# Reading a minibinder's interface with an Fe-S cluster assembly protein

The starting design is a 78-residue minibinder that rests its first and fourth helices against a SUF system NifU family Fe-S cluster assembly protein from Chloroflexota.

Target sequence: MLGSGLDDLYQEVVMDHGSNPRNMNRLNDPDSTAHGFNPFCGDIVDVDLILNREGNDIEIISDIGFHGKGCAISLASASMMTEAVEGQSVNQANKIFADFHSMVTNKNVSLDNYNNLGDLEVLSGVANYPTRIKCALLGWHTLIAALKRDTNTVKTE

Starting design: HEQKLSKEELEEIRKILFEAMMPPPPGEELKEKFAAIARKLGKAAGKSQEEVERKLAQEPPSGEAFAFAYNLYRRFAQ

Folding the sequences together gives this model.
Amino acid sequence: MLGSGLDDLYQEVVMDHGSNPRNMNRLNDPDSTAHGFNPFCGDIVDVDLILNREGNDIEIISDIGFHGKGCAISLASASMMTEAVEGQSVNQANKIFADFHSMVTNKNVSLDNYNNLGDLEVLSGVANYPTRIKCALLGWHTLIAALKRDTNTVKTE
Amino acid sequence: HEQKLSKEELEEIRKILFEAMMPPPPGEELKEKFAAIARKLGKAAGKSQEEVERKLAQEPPSGEAFAFAYNLYRRFAQ
């Protein structure tokens, strides 16, 4: 029952982020913006970044916002993404994405290798629903495009 | 003030909300269950039937319909 109780708590965190997304706003004069689209469900997302250098050649995500329309999973994932990467270096954001991508695409529920994900671990159950994996990754792929300054629309196919 | 919904009812509602959020677009049975709990929550919260039906008019659970139902659930589940 303990694991079931923790699973219930995580379910409410996901539902809260989907219903009341954090950082769901456009930024004023962002350094980079990217647009993402999930053709399966029609989800759309824009990610805005403000990037600052801290020391030599270290870029920091000093502010992040997103705006979009879509299913509750895509909004929840984007909401949690903004909290996870704000204040982090670009390199750390890429690392967090790599771990998150591995977690949601791996049907194995062992979380031993995902210690840096924090609240993102609540989305681990998405691996059981392949069509929802694309929803969970849309905001993240869009973030990566914004970090690379890619002006093409990102698709999760 | 929260006597309109039992602990057991709230737990069932939470499960239906989560099921509606996670799988591929729900089949007719889950759509009906979601609509039923949204109506129950709306009634318990004093929302008009017209408001609830407007939220449900699109293919449920839309993000807006889901947020409406979940935020009402939270008022009773705290």

The binder's Phe18, Met21, Phe66 and Tyr70 gather around the target's Met15. Nearby, binder Arg14, Tyr73 and Arg74 meet an acidic stretch formed by target Asp8, Glu12 and Asp16, while binder Met22 reaches target Ile73, Val126 and Tyr129.

All structures here are computed, and each effect comes from comparing modelled interfaces, not from measurement. Every candidate makes one or more swaps in the working design, meaning the best binder so far.

## The aromatic side chains around target Met15

Is F18I+Y70W+Y73H worth pursuing? No, it is predicted to bind far worse. In the starting design, these three rings cover the target helix from Gln11 to Ser19, and both tyrosines hydrogen-bond to target Glu12. The candidate has no reliable placement, and the loss cannot be traced to one swap.

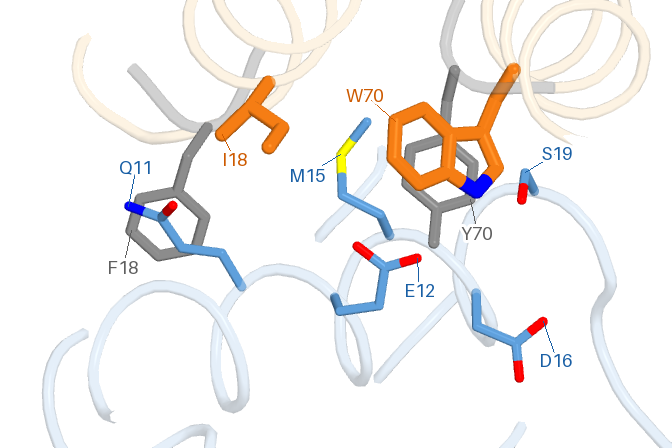
Y70W and F18I beside target Gln11, Glu12, Met15, Asp16 and Ser19, with old side chains gray, new ones orange and target residues blue. Dashes in these pictures mark polar contacts in a single prediction; the text counts only contacts that most of the models share.

Suppose L17F is introduced: is binding predicted to drop? Yes, steeply. Leu17, on binder helix 1, only grazes target Met15, and with phenylalanine there the binder's position becomes uncertain. The larger ring may crowd its neighbors, though no contact establishes that.

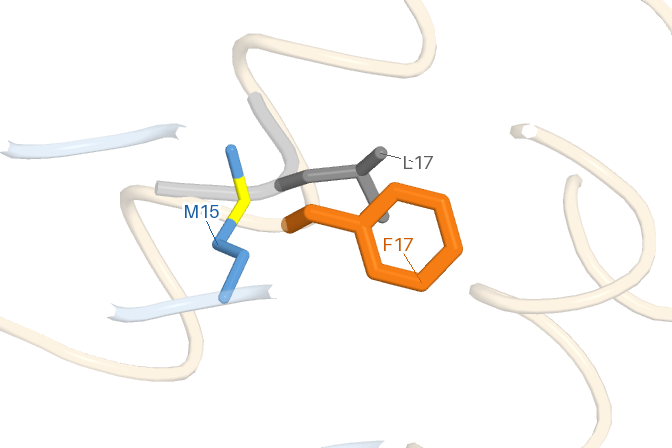
L17F next to target Met15.

## Helix 4 and its neighbors

How does G63Q rate as a change to predicted binding? Most likely beneficial. Gly63, on binder helix 4, has no side chain and hardly reaches target Gly70. Glutamine hydrogen-bonds to the backbone of target Gly18 and lies against target Leu75, apparently putting empty space to use. This candidate becomes the working design.

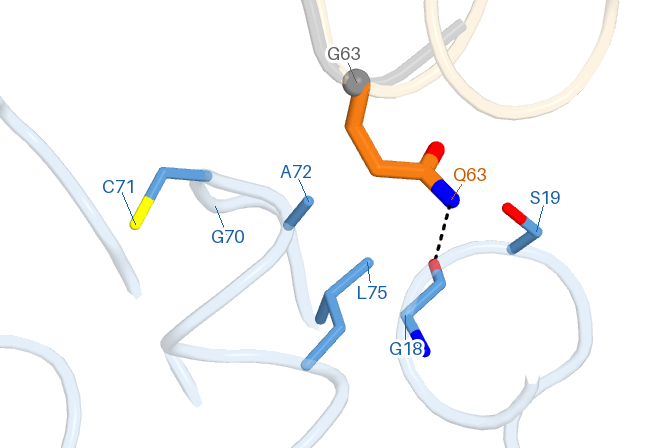
G63Q among target Gly18, Gly70, Cys71, Ala72 and Leu75.

Would one expect F18Y+A67I+Y73R to bind less well than the working design? Yes, much weaker binding is expected. The swaps add a hydroxyl near target Gln11, enlarge the small side chain touching target Ser19, and replace the ring on target Glu12. No dependable complex emerges to show which matters.

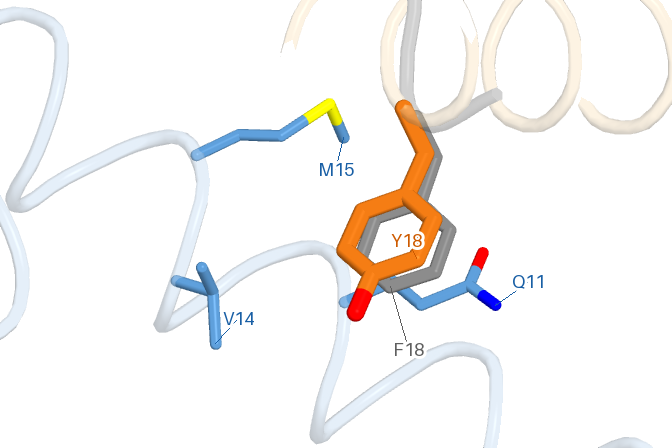
F18Y near target Gln11, Val14 and Met15.

Is N71L worth taking further? No, its predicted binding is weaker. Asn71 on binder helix 4 hydrogen-bonds to target Asn20, whereas leucine cannot and merely brushes target Ser19. New packing elsewhere, on target Arg132, Cys71 and Gly18, does not seem to repay the lost polar contact.

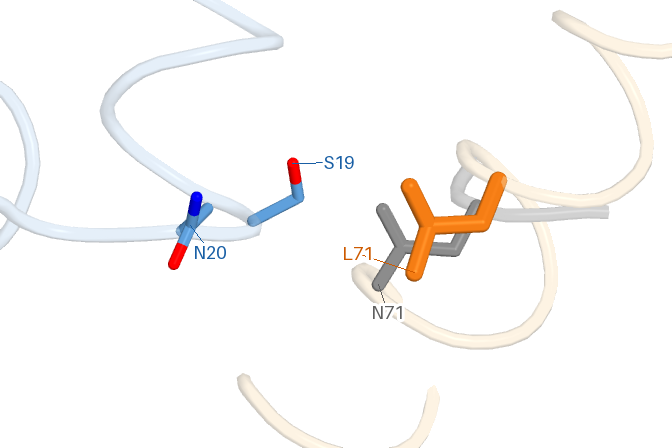
N71L beside target Ser19 and Asn20.

## Along the target helix, from Asp8 to Ser19

If F18L is made, is binding predicted to fall? Yes, by a lot. Leucine on binder helix 1 still touches target Gln11 and Met15, while binder Tyr73 stops packing against target Glu12. A broad, flat ring may fill this site and steady the interface in a way that a branched chain cannot.

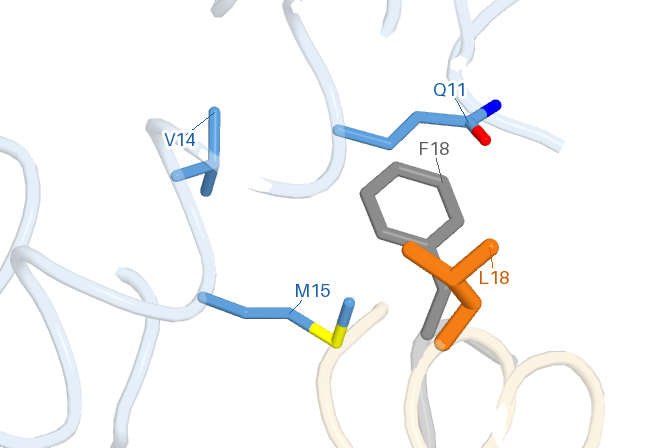
F18L against target Gln11, Val14 and Met15.

How should F18H+A67Q+Y70H be rated? It is predicted to be very harmful to binding. Two large rings on target Met15 become smaller, more polar histidines, and the alanine against target Ser19 becomes a long glutamine. Poorer cover for the methionine is plausible, but the modelled arrangement is too uncertain to confirm it.

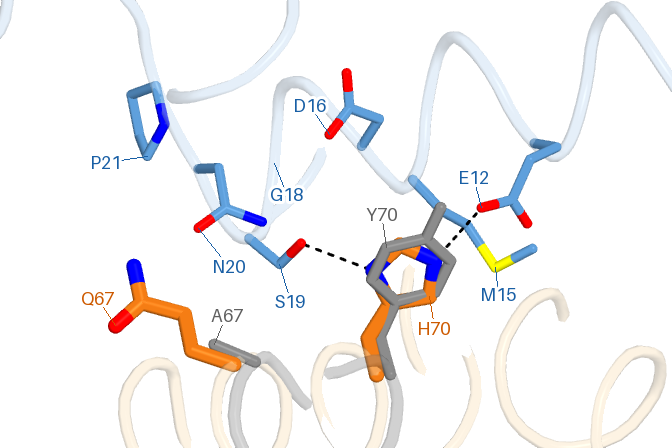
Y70H and A67Q with target Glu12, Met15, Asp16, Ser19 and Asn20.

Should R14K be expected to weaken binding? Yes, it is predicted to bind less well. Arg14 on binder helix 1 forms a salt bridge with target Asp8 and a hydrogen bond with target Gln11. Lysine gives up both, pairing with target Glu12 and touching Met15 instead. The charge is unchanged, so arginine's reach and forked tip probably matter.

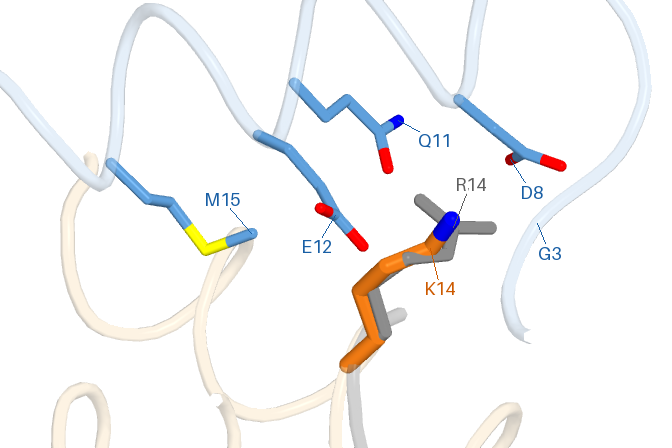
R14K among target Asp8, Gln11, Glu12 and Met15.

Is F18Y worth pursuing by itself? Not for binding, which is predicted to stay about the same. Tyrosine rests on target Gln11 and Met15 just as phenylalanine does, suggesting that the shared ring does the work. The working design keeps Phe18.

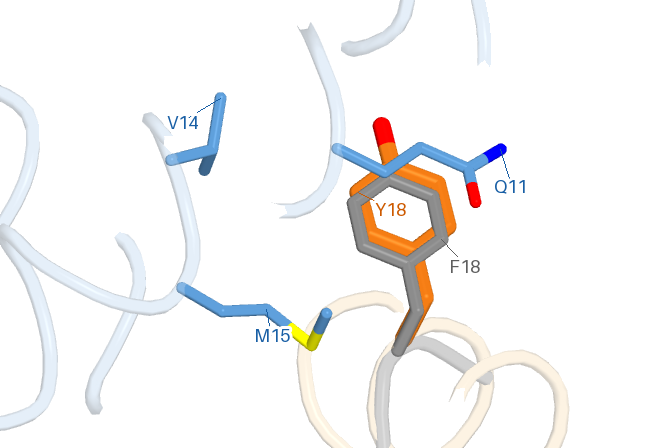
F18Y with target Gln11, Val14 and Met15.

Assume R14L goes in: does predicted binding drop? Yes, sharply. Leucine touches target Met15 but abandons the arginine's contacts with target Asp8, Gln11 and Glu12. Binder Tyr73 also loses its packing on target Glu12. Binder Glu11 no longer sits near the like charge of target Asp8, but any relief appears too small to compensate.

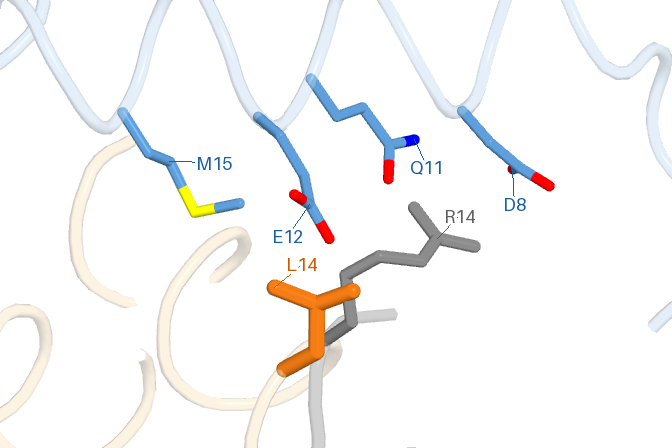
R14L facing target Asp8, Gln11, Glu12 and Met15.

How does R14D rate for predicted binding? Most likely very harmful. A short, negative side chain replaces the arginine that lies against target Asp8 and Glu12. Repulsion is the natural inference, although the candidate yields no trustworthy pose to inspect.

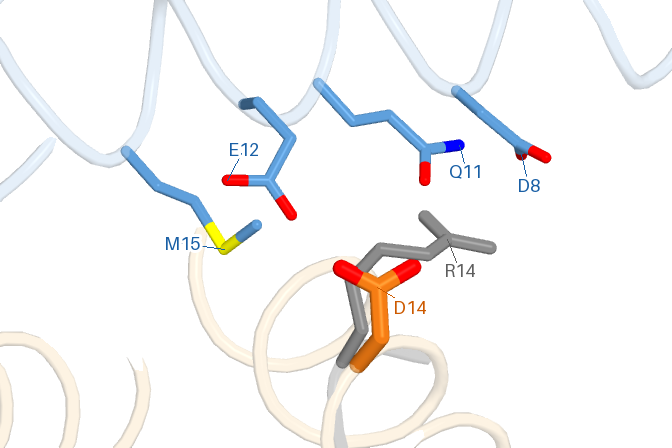
R14D laid onto the earlier design's pose, near target Asp8, Gln11, Glu12 and Met15.

## The binder's loops and the edge of the site

Is F18Y+P23N+R39I expected to bind less well than the working design? No, it is predicted to bind better. Binder Tyr18 stays on target Gln11 and Met15. In the loop after helix 1, Pro23's backbone hydrogen bond to target Arg132 gives way to Asn23's glancing contact with target Tyr129, and binder Glu19 gains a hydrogen bond to that tyrosine. Position 39, on helix 2, has no lasting contact before or after.

Since F18Y alone changes little, a resettled loop is a reasonable guess, but no swap can be credited separately. All three join Gln63 in the working design.

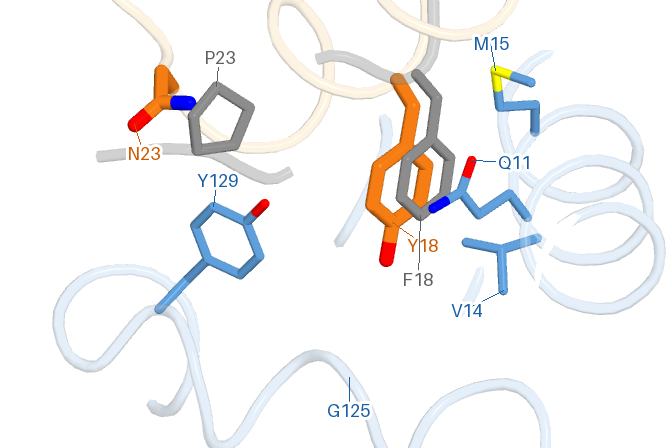
F18Y and P23N with target Gln11, Met15, Gly125 and Tyr129.

Is Q58D worth adopting? Not for binding, where the prediction is essentially level. Neither glutamine nor aspartate at this binder loop position holds on to the target, so the added charge presumably has little to act on. Gln58 stays.

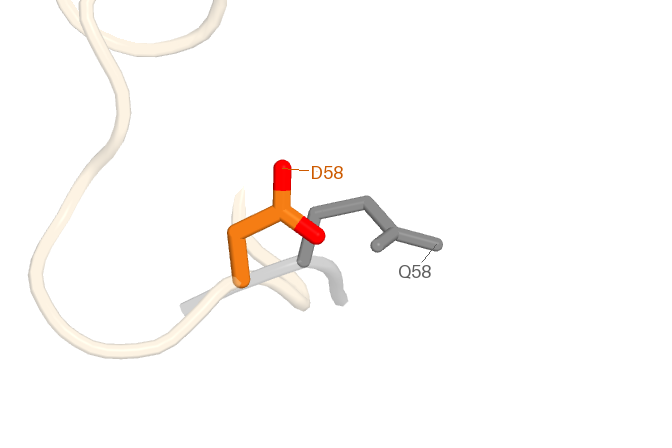
Q58D, with no target residue close enough to draw.

## Across the face of helices 1 and 4

With L17F+F66S+R74K in place, is binding predicted to decline? Yes, it is. Phe17 touches target Met15, as Leu17 does in the working design. Ser66 trades a ring's packing on target Met15 and Ala72 for a hydrogen bond to target Ser19, and Lys74 drops the salt bridge to target Asp16.

Other contacts shift too: binder Gln63 moves its hydrogen bond from the backbone of target Gly18 to that of Ser19, and binder Met22 leaves target Val126. The missing ring and salt bridge are both plausible causes.

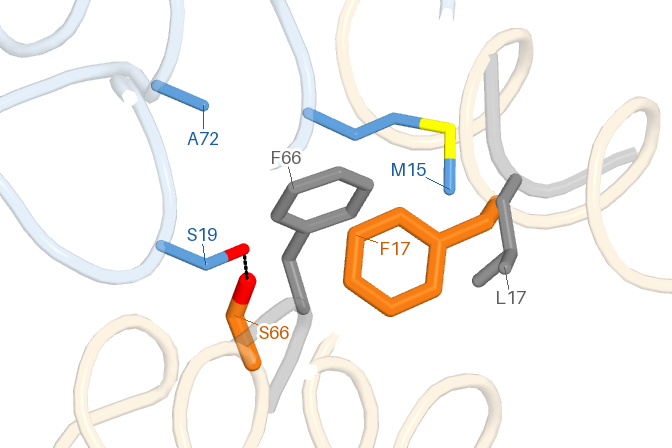
F66S and L17F around target Met15, Ser19 and Ala72.

What rating does R14K+Q63S+N71Y earn? Strongly harmful to binding, by prediction. Lys14 makes salt bridges to target Asp8 and Glu12 but loses the bond to Gln11. Ser63 bonds to the backbone of target Gly70 instead of Gly18, keeping target Leu75 while leaving Cys71 and Ala72. Tyr71 finds no steady partner to replace target Asn20. R14K is unfavorable alone, and the other losses may add to it.

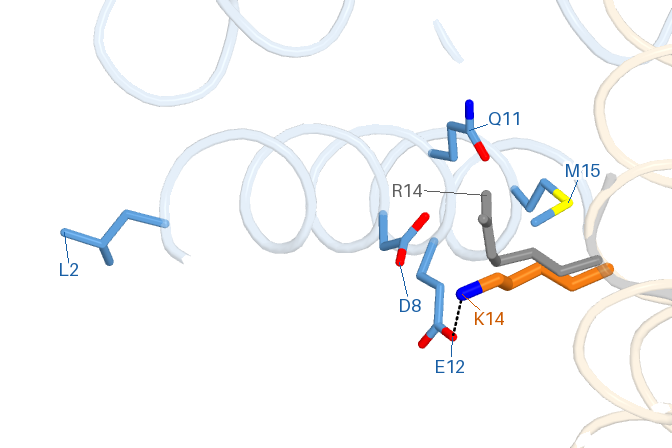
R14K beside target Leu2, Asp8, Gln11, Glu12 and Met15.

Should one expect Y73D to bind less well? Yes, far weaker binding is expected. Tyr73 on binder helix 4 both leans on target Glu12 and hydrogen-bonds to it. Aspartate removes the ring and probably repels that glutamate, though the candidate cannot be placed with confidence.

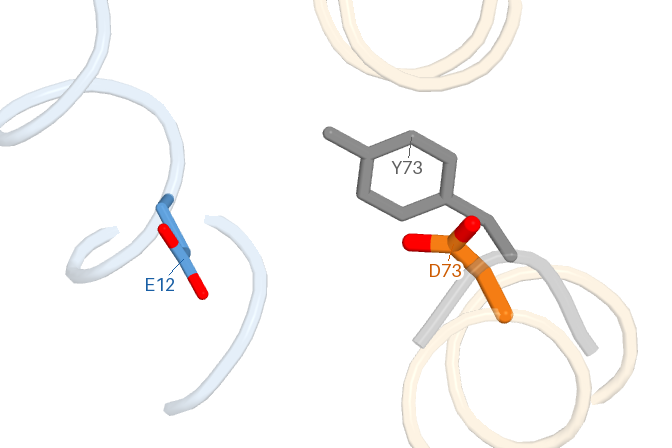
Y73D opposite target Glu12.

Does Q63L merit pursuing? Not for binding, which is computed to be comparable. Leucine loses the hydrogen bond to target Gly18 and the contact with Cys71, yet still nestles against target Ala72 and Leu75. Nonpolar packing can apparently stand in for glutamine's mix of contacts. The working design retains Gln63.

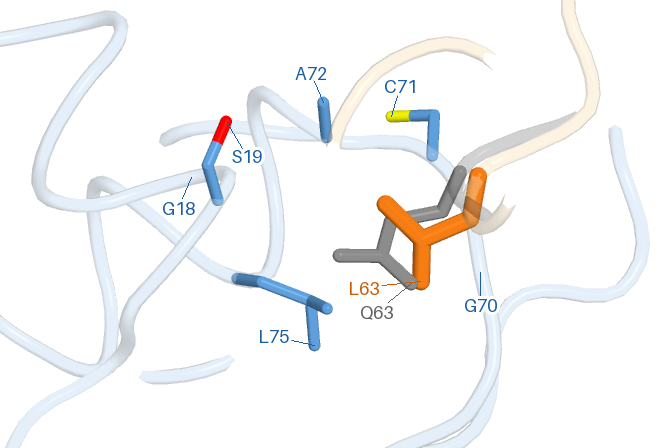
Q63L among target Gly18, Cys71, Ala72 and Leu75.

## Helix 1 and the patch around target Tyr129

Suppose M22K is made: is binding predicted to drop? Yes, heavily. Binder Met22, at the end of helix 1, lies against target Ile73, Val126, Tyr129 and Arg132. Lysine keeps only Tyr129, adding a hydrogen bond to it. A positive tip likely suits neither the nonpolar patch nor the neighboring arginine.

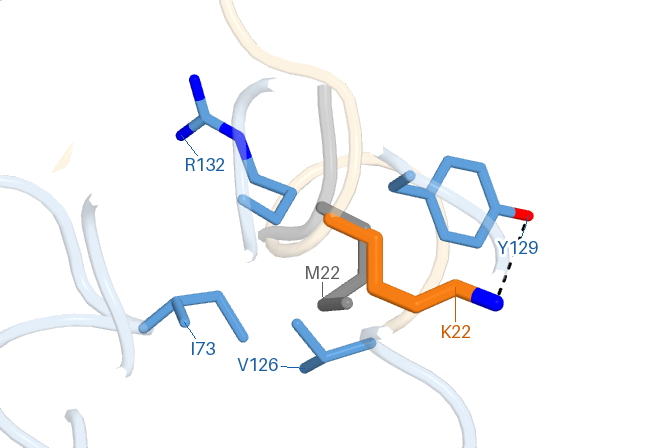
M22K beside target Ile73, Val126, Tyr129 and Arg132.

How does E11F+Y18S+E19F rate? It is expected to be very damaging to binding. Binder position 11 only skims the target, at Leu2 before and Asp8 after. Ser18 hydrogen-bonds to target Gln11 but no longer covers Met15, and Phe19 forfeits the bond to target Tyr129. Either loss could contribute, and neither new ring finds a firm seat.

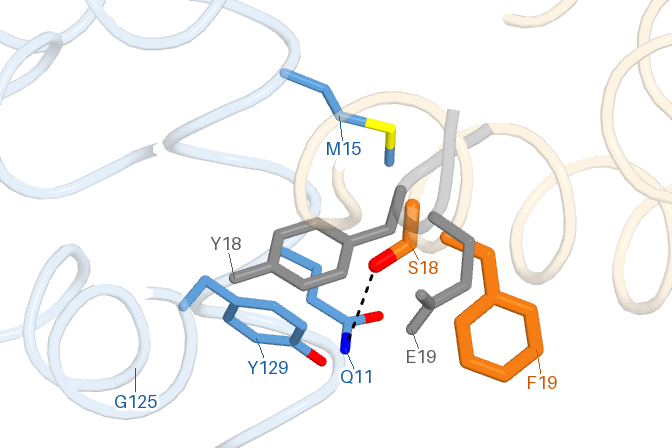
Y18S and E19F with target Gln11, Met15, Gly125 and Tyr129.

## What this surface asks of a binder

The best design overall carries G63Q and F18Y+P23N+R39I. Its interface is modelled with confidence, and it is predicted to bind far better than the start.

Final design: HEQKLSKEELEEIRKILYEAMMNPPPGEELKEKFAAIAIKLGKAAGKSQEEVERKLAQEPPSQEAFAFAYNLYRRFAQ

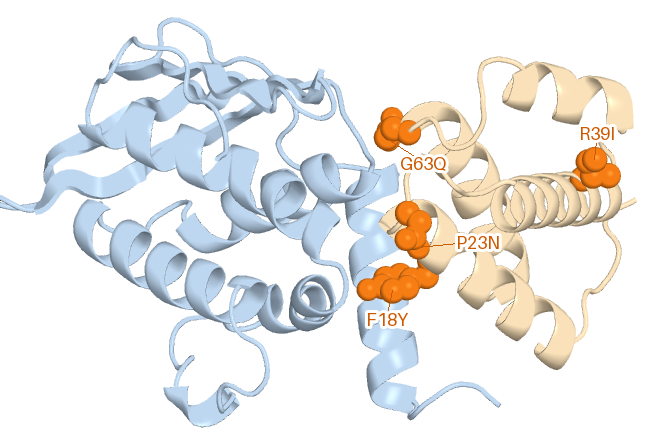
The final complex, with the target pale blue, the binder pale orange and side chains that differ from the start as orange spheres.

The predictions favor a nonpolar collar around target Met15, built from binder Leu17, Met21, Phe66, Tyr70 and either phenylalanine or tyrosine at 18. They also favor methionine at 22 for the patch around target Val126, and a side chain at 63, glutamine or leucine, that reaches target Ala72 and Leu75.

Around that core, the favored design supplies specific polar partners: Arg14 for target Asp8 and Gln11, Asn71 for target Asn20, and Tyr73 for target Glu12. Binder Arg74 and Glu19 add bonds to target Asp16 and Tyr129, although, like Phe66 and Tyr70, they are never swapped alone.

The predictions argue against acidic residues at binder positions 14 and 73, lysine or leucine at 14, lysine at 22, leucine at 71, a smaller side chain at 18 and phenylalanine at 17. Keeping only the charge or only the greasiness of a key residue is often not enough here, since its shape and reach appear to count as well.